A binder for this site has to cover greasy side chains that lie among charged ones and beside a loop of polar backbone. Burying hydrocarbon is generally favorable, but burying a polar group costs it its water, so both shape and chemistry matter. The target is a protein from Lachnospiraceae annotated as a predicted transcriptional regulator, possibly a single domain of it, and the binder is a nanobody. The structures and outcomes described here all come from computation, with nothing measured.

Target sequence: MEFGNRLRKLRNQNGLSQKEVAIAISVSVNAISQYETNKRFPEPDVLVRLCKYYKISADYLLGLTEQQRSPQTTGEVLENTLSREQHVILDELIKMLNKEENIDGKHKDI

Starting nanobody: QVQLQESGGGLVQAGGSLRLSCAASGSSSIILFMGWYRQAPGKQREFVAISVLRAAFYAGSVKGRFTISRDNAKNTVYLQMNSLEPEDTAVYYCNVWIGGEQYWGQGTQVTVSA

Here is the predicted structure of the unmutated complex.
Amino acid sequence: MEFGNRLRKLRNQNGLSQKEVAIAISVSVNAISQYETNKRFPEPDVLVRLCKYYKISADYLLGLTEQQRSPQTTGEVLENTLSREQHVILDELIKMLNKEENIDGKHKDI
Amino acid sequence: QVQLQESGGGLVQAGGSLRLSCAASGSSSIILFMGWYRQAPGKQREFVAISVLRAAFYAGSVKGRFTISRDNAKNTVYLQMNSLEPEDTAVYYCNVWIGGEQYWGQGTQVTVSA
């Protein structure tokens, strides 16, 4: 399934308009439309905001796994389905992009 | 300083093939997002393909005809373009993300004649 089609399906399953998602993740409605029609691929920070909004892993959003769930613990839950290489790199990218974001630390951890 | 060097564009007849290359230099950071966009005259720049490590994603219009690949040792991304059609005529741009920042190449012209 094309990435944009995965993104549209996810939005429809949650009963959301493109405008609602655009507001929630701070992009234009046109950007959502372009992602969903495969005219534009989301930037890494947009991918992270989508994962947080829908409470899904980056691996699921990118189609690297069929498990639709939010990680509850450090990435050990996801390791058995995907290559170790894919897990480490996607997690590291997300952590690098989110270092000022309040995930497990409730304060600024630098 | 990050620099992108694109090559491989040119003029080709419909049904032909071209292989684009983009080498990234000036970064010690891992480059996870490497991809290609294109812009035809009078149109907006549009997504063609992206490599996220070993995963590859394509625009619907090029799926099955184009293949993205990479050589991590050279920090180089490739776009193999087969079964080219006149509608593929555009300037093709390399795009990478390093440390949360986006970088673009200067573009390479691809022209597909009937």

Numbering runs sequentially along each chain and follows no antibody scheme. In the starting model, the binder's F47, I50 and F57 gather around target F41. Binder F33 and W97 meet target P44, binder L32 and L53 lie against target I89, and binder R54 and K63 form salt bridges with target E85 and E2, respectively. Each round makes a replacement in the current lead, which is initially this design.

Round 1 changes I to M at position 50, in the binder's CDR2, and the ranking stays about the same. Both side chains rest against target F41. Methionine is unbranched and more flexible, but it is similar in volume and probably covers the ring about as well. The current lead keeps I50.

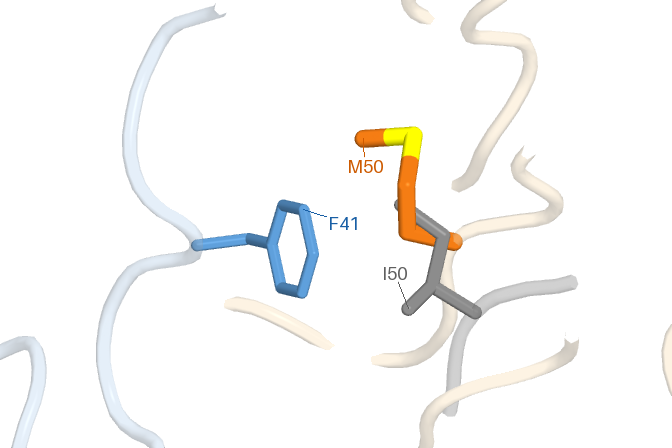
The replacement of I with M at position 50 beside target F41, with the old side chain in gray, the new one in orange and target residues in blue. Throughout, dashed lines are the polar contacts of just the one model drawn; the text follows the consensus of the predictions, so the two can differ.

In round 2, I to L at position 30 makes no real difference in silico. This CDR1 isoleucine has no consistent contact with the target, and leucine only grazes target V88 and E92. Rearranging the same atoms at the rim seems to bury little new surface, and I30 stays.

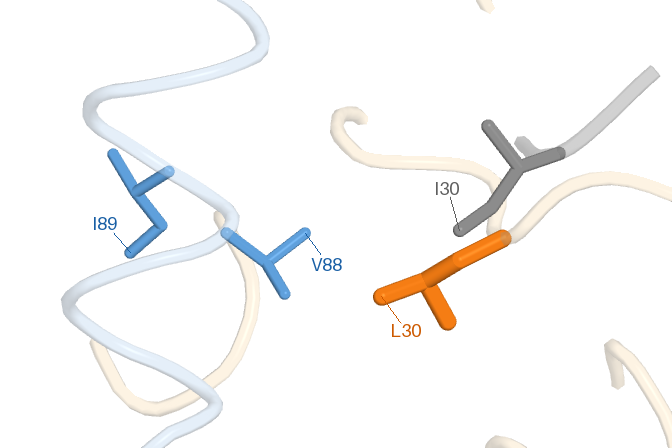
I to L at position 30, with target V88 and I89.

Round 3 tries R to Q at position 54, in CDR2, and ranks level with the current lead. The salt bridge to target E85 goes, while the neutral glutamine settles against target L64 and Q86. The new packing may compensate, or the ion pair may be worth little, as is common where water competes for the charges. R54 is retained.

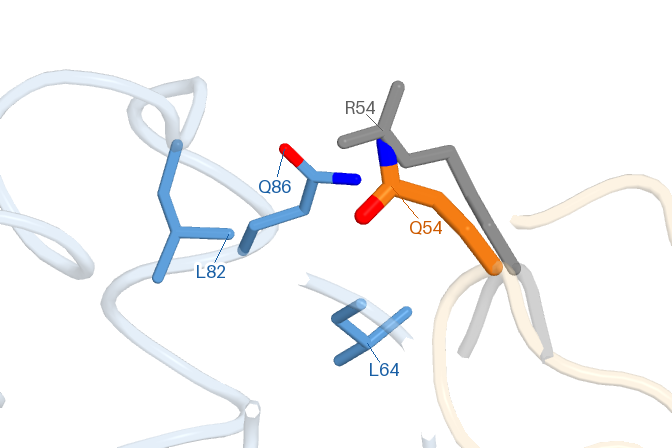
R to Q at position 54 with target L64, L82 and Q86, the old binder overlaid on the new pose.

With A to G at position 59, round 4 outperforms the current lead in silico. This CDR2 residue just brushes target N38 both before and after, so its own contacts do not explain the gain. Elsewhere, binder R54 comes to lie against target L64. Glycine allows more backbone conformations and might let the loop settle differently. G59 is carried forward.

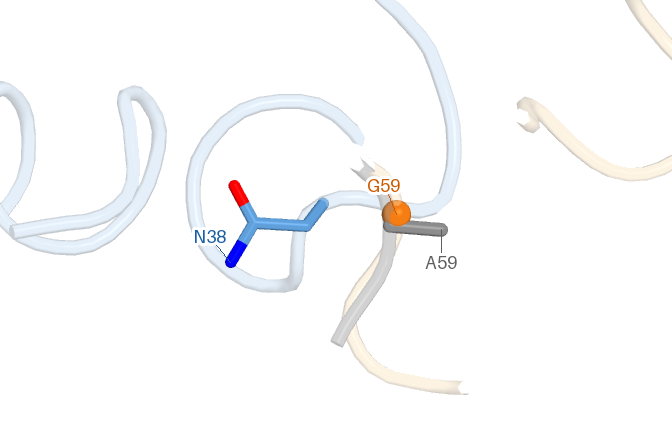
A to G at position 59 near target N38, the old binder overlaid on the new pose.

Round 5 replaces F with N at position 57, also in CDR2, and ranks higher. The phenylalanine sits against target F3, F41 and L62. Asparagine keeps contact with both target rings and forms a hydrogen bond to the backbone of L62. The pose also shifts, bringing binder L32 against target M96, binder V52 against target L62 and binder R54 against target I89.

A ring looks well suited to such hydrophobic neighbors, but a smaller, polar residue may let the surrounding surfaces fit together better. This round cannot separate that effect from the hydrogen bond. N57 joins the current lead.

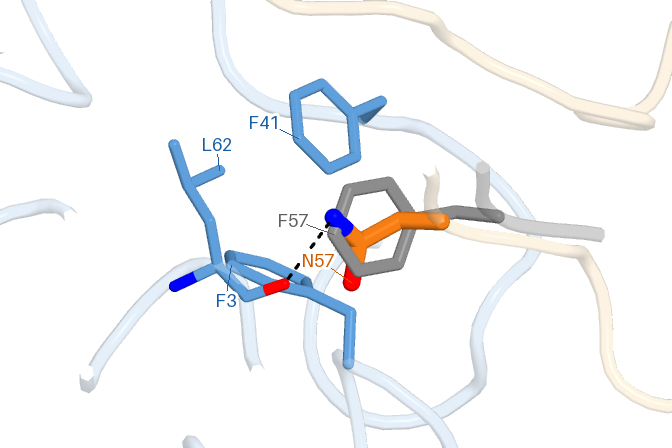
F to N at position 57 among target F3, F41 and L62.

For round 6 the replacement is S to Q at position 27, and the ranking holds steady. Neither residue at this CDR1 position keeps in touch with the target. Binder E101 now approaches target E100, a pairing of like charges that would usually be unfavorable but brings no evident net penalty. S27 remains.

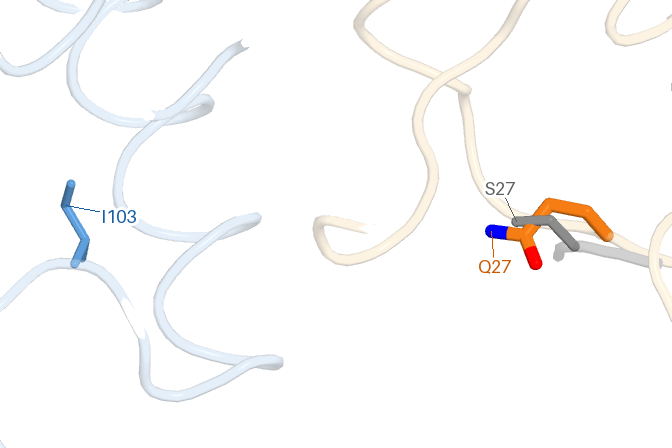
S to Q at position 27, with target I103.

Round 7 makes the replacement I to W at position 50 and underperforms the current lead by a wide margin in silico. Isoleucine lies against target F41, whereas the tryptophan variant cannot be placed on the target with confidence, leaving no new contacts to interpret. Since methionine is tolerated here, the likely problem is a large, rigid ring system in a space suited to a medium side chain. I50 stays.

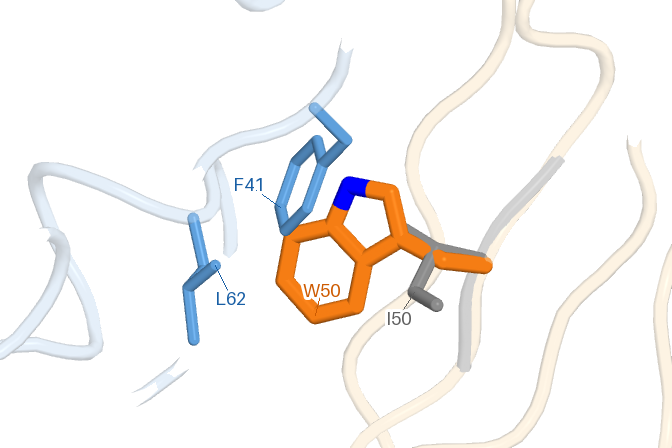
I to W at position 50 with target F41 and L62, the variant overlaid on the earlier design's pose.

In round 8, S to N at position 27 ranks about the same as the current lead. Like serine and glutamine, asparagine finds no lasting partner on the target. These polar side chains probably all face water, and the serine is kept.

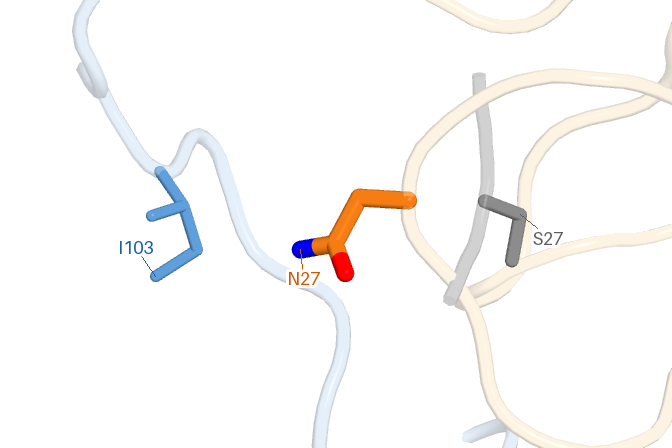
S to N at position 27, with target I103.

Round 9 changes G to R at position 26, in CDR1, with no appreciable effect on the ranking. Neither residue makes steady contact with the target. Even a long, charged side chain appears to matter little when it has no partner, so G26 remains.

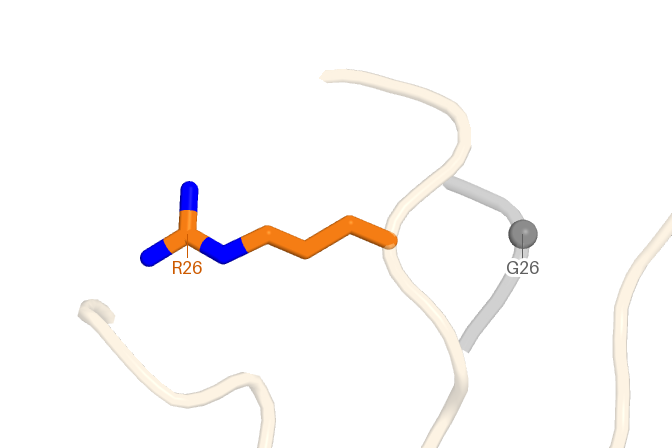
G to R at position 26, with no target residue near enough to be drawn.

With N to S at position 57, round 10 performs on a par with the current lead in silico. Serine still touches target F41, but it gives up the contact with target F3 and the hydrogen bond to the L62 backbone. That bond therefore looks dispensable, and the advantage of asparagine over phenylalanine may owe more to its smaller size. The current lead keeps N57.

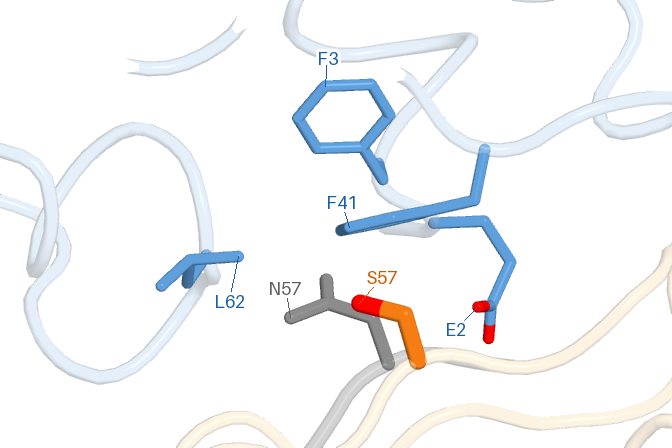
N to S at position 57, with target E2, F3, F41 and L62.

Round 11 tries N to R at position 57 and ranks far lower. Asparagine fits against target F3 and F41 while bonding to the L62 backbone, but the arginine variant yields no reliable pose. A plausible reading is that arginine is too long for this space and brings a charge that is costly to bury among hydrophobic groups. Phenylalanine, bulky but neutral, at least allows a modelled complex. N57 stays.

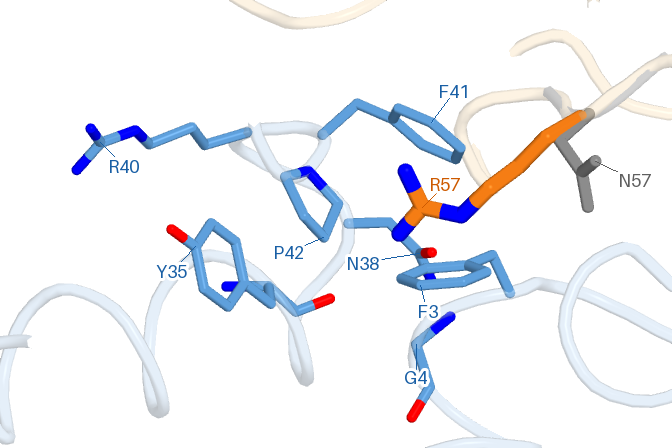
N to R at position 57 with nearby target residues including F3, R40 and F41, the variant overlaid on the earlier design's pose.

In round 12, R to Y at position 54 leaves the ranking essentially unchanged. In the current lead, this arginine forms a salt bridge with target D59, donates a hydrogen bond to the backbone of target E85 and lies against target L64 and I89. Tyrosine keeps only the packing, while a separate salt bridge appears between binder E46 and target K39.

That new pair could offset a loss. Together with the glutamine result, however, this suggests that position 54 does not need a positive charge. R54 is retained.

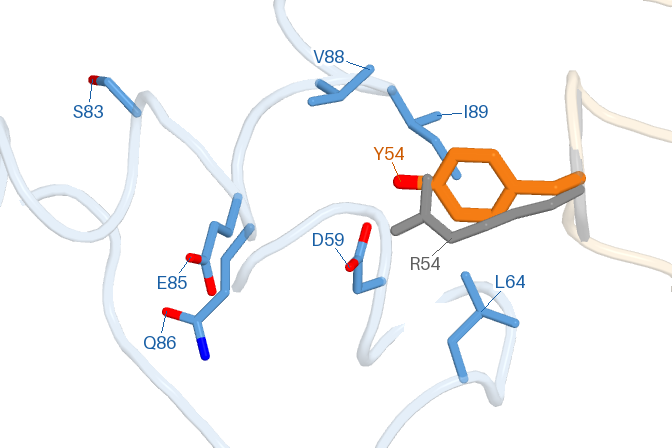
R to Y at position 54, with surrounding target residues including D59, L64, E85 and I89.

Round 13 replaces A with L at position 56 and ranks alongside the current lead. Both residues at this CDR2 position only skim target L62. The extra carbons apparently find nothing to cover, and A56 remains.

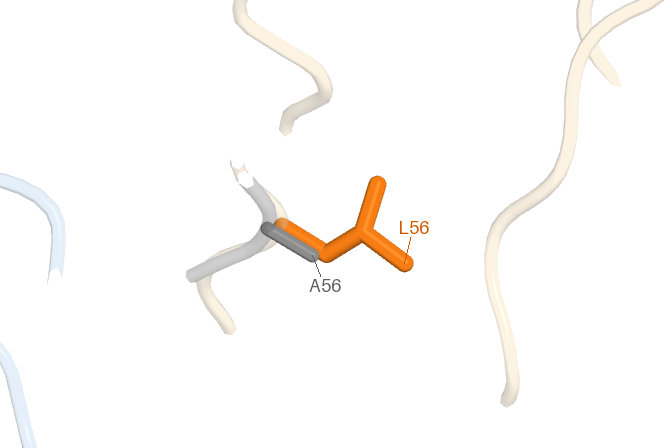
A to L at position 56, with no target residue close enough to be drawn.

For round 14 the replacement is F to Y at position 33, in CDR1, and it outperforms the current lead in silico. The phenylalanine rests against target F41, P44, L47 and L93. Tyrosine preserves those contacts, adds one with target E43 and forms a hydrogen bond to the backbone of target P42.

Proline has no backbone NH, so its carbonyl oxygen is the available partner, presumably for the new hydroxyl. The gain probably comes from satisfying that polar group while the ring keeps its packing. Y33 is carried forward.

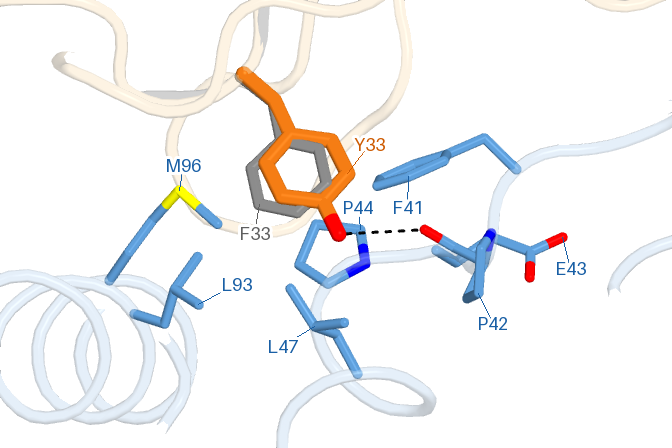
F to Y at position 33, with surrounding target residues including F41, P42, E43, P44 and L47.

Round 15 changes V to I at position 52, in CDR2, and ranks higher. Both residues contact target F41 and L62, and binder Y33 loses its contact with target L93, so the contacts alone offer no clear explanation. Isoleucine keeps the branching of valine and adds a carbon, which may fill the hydrophobic space more snugly. I52 becomes part of the current lead.

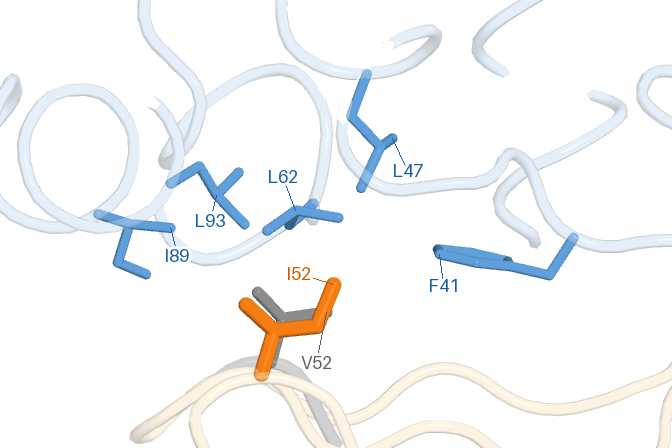
V to I at position 52, with target F41, L47, L62, I89 and L93.

In round 16, G to S at position 99 ranks neither higher nor lower to any clear degree. This CDR3 glycine grazes target M96, and serine also brushes target K99 and E100. Such glancing contacts seem to add little, and G99 is kept.

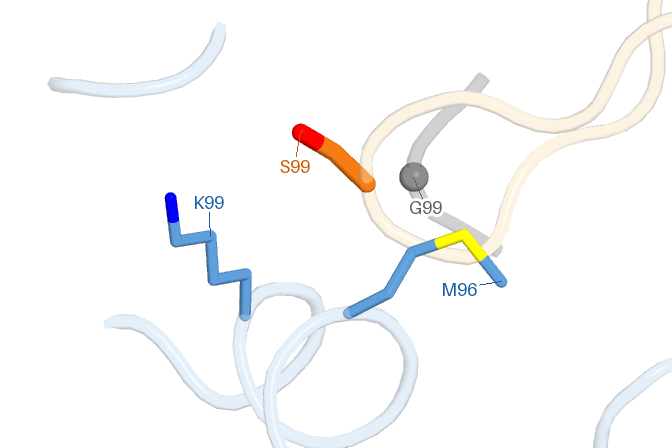
G to S at position 99, with target M96 and K99.

The best design overall is the one from round 15, which combines A to G at position 59, F to N at position 57, F to Y at position 33 and V to I at position 52. It far outperforms the starting nanobody in silico, and its interface is predicted with confidence.

Final nanobody: QVQLQESGGGLVQAGGSLRLSCAASGSSSIILYMGWYRQAPGKQREFVAISILRAANYGGSVKGRFTISRDNAKNTVYLQMNSLEPEDTAVYYCNVWIGGEQYWGQGTQVTVSA

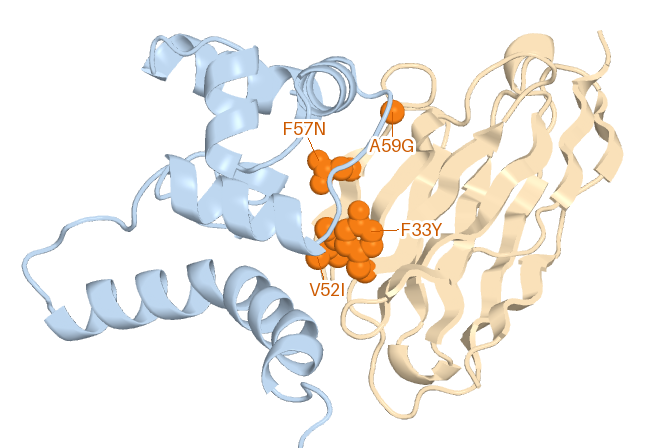
The whole final complex, with the target in pale blue, the binder in pale orange and the side chains that differ from the start as orange spheres.

The predictions favor a closely fitted binder surface around target F41 and L62. Position 50 suits a medium hydrophobic residue, isoleucine or methionine, and position 52 does better with isoleucine than valine. Position 57 favors a small, neutral polar residue, asparagine or serine. At position 33, tyrosine supplies both a ring for target F41 and P44 and a donor for the P42 backbone. Glycine is preferred to alanine at position 59, for reasons that remain unclear.

Other modelled contacts go untested. Binder Y37 and F47 form hydrogen bonds to the target backbone at F41 and K39, respectively, and binder W97 covers target E43 and P44. Binder L32 and L53 lay hydrophobic side chains along the target helix that carries I89, E92, L93 and M96.

Position 54 accepts charged, polar or aromatic residues, and the replacements tried at positions 26, 27, 30, 56 and 99 make little predicted difference. What the predictions argue against most strongly is excess bulk or buried charge near target F41, as with tryptophan at position 50 or arginine at position 57.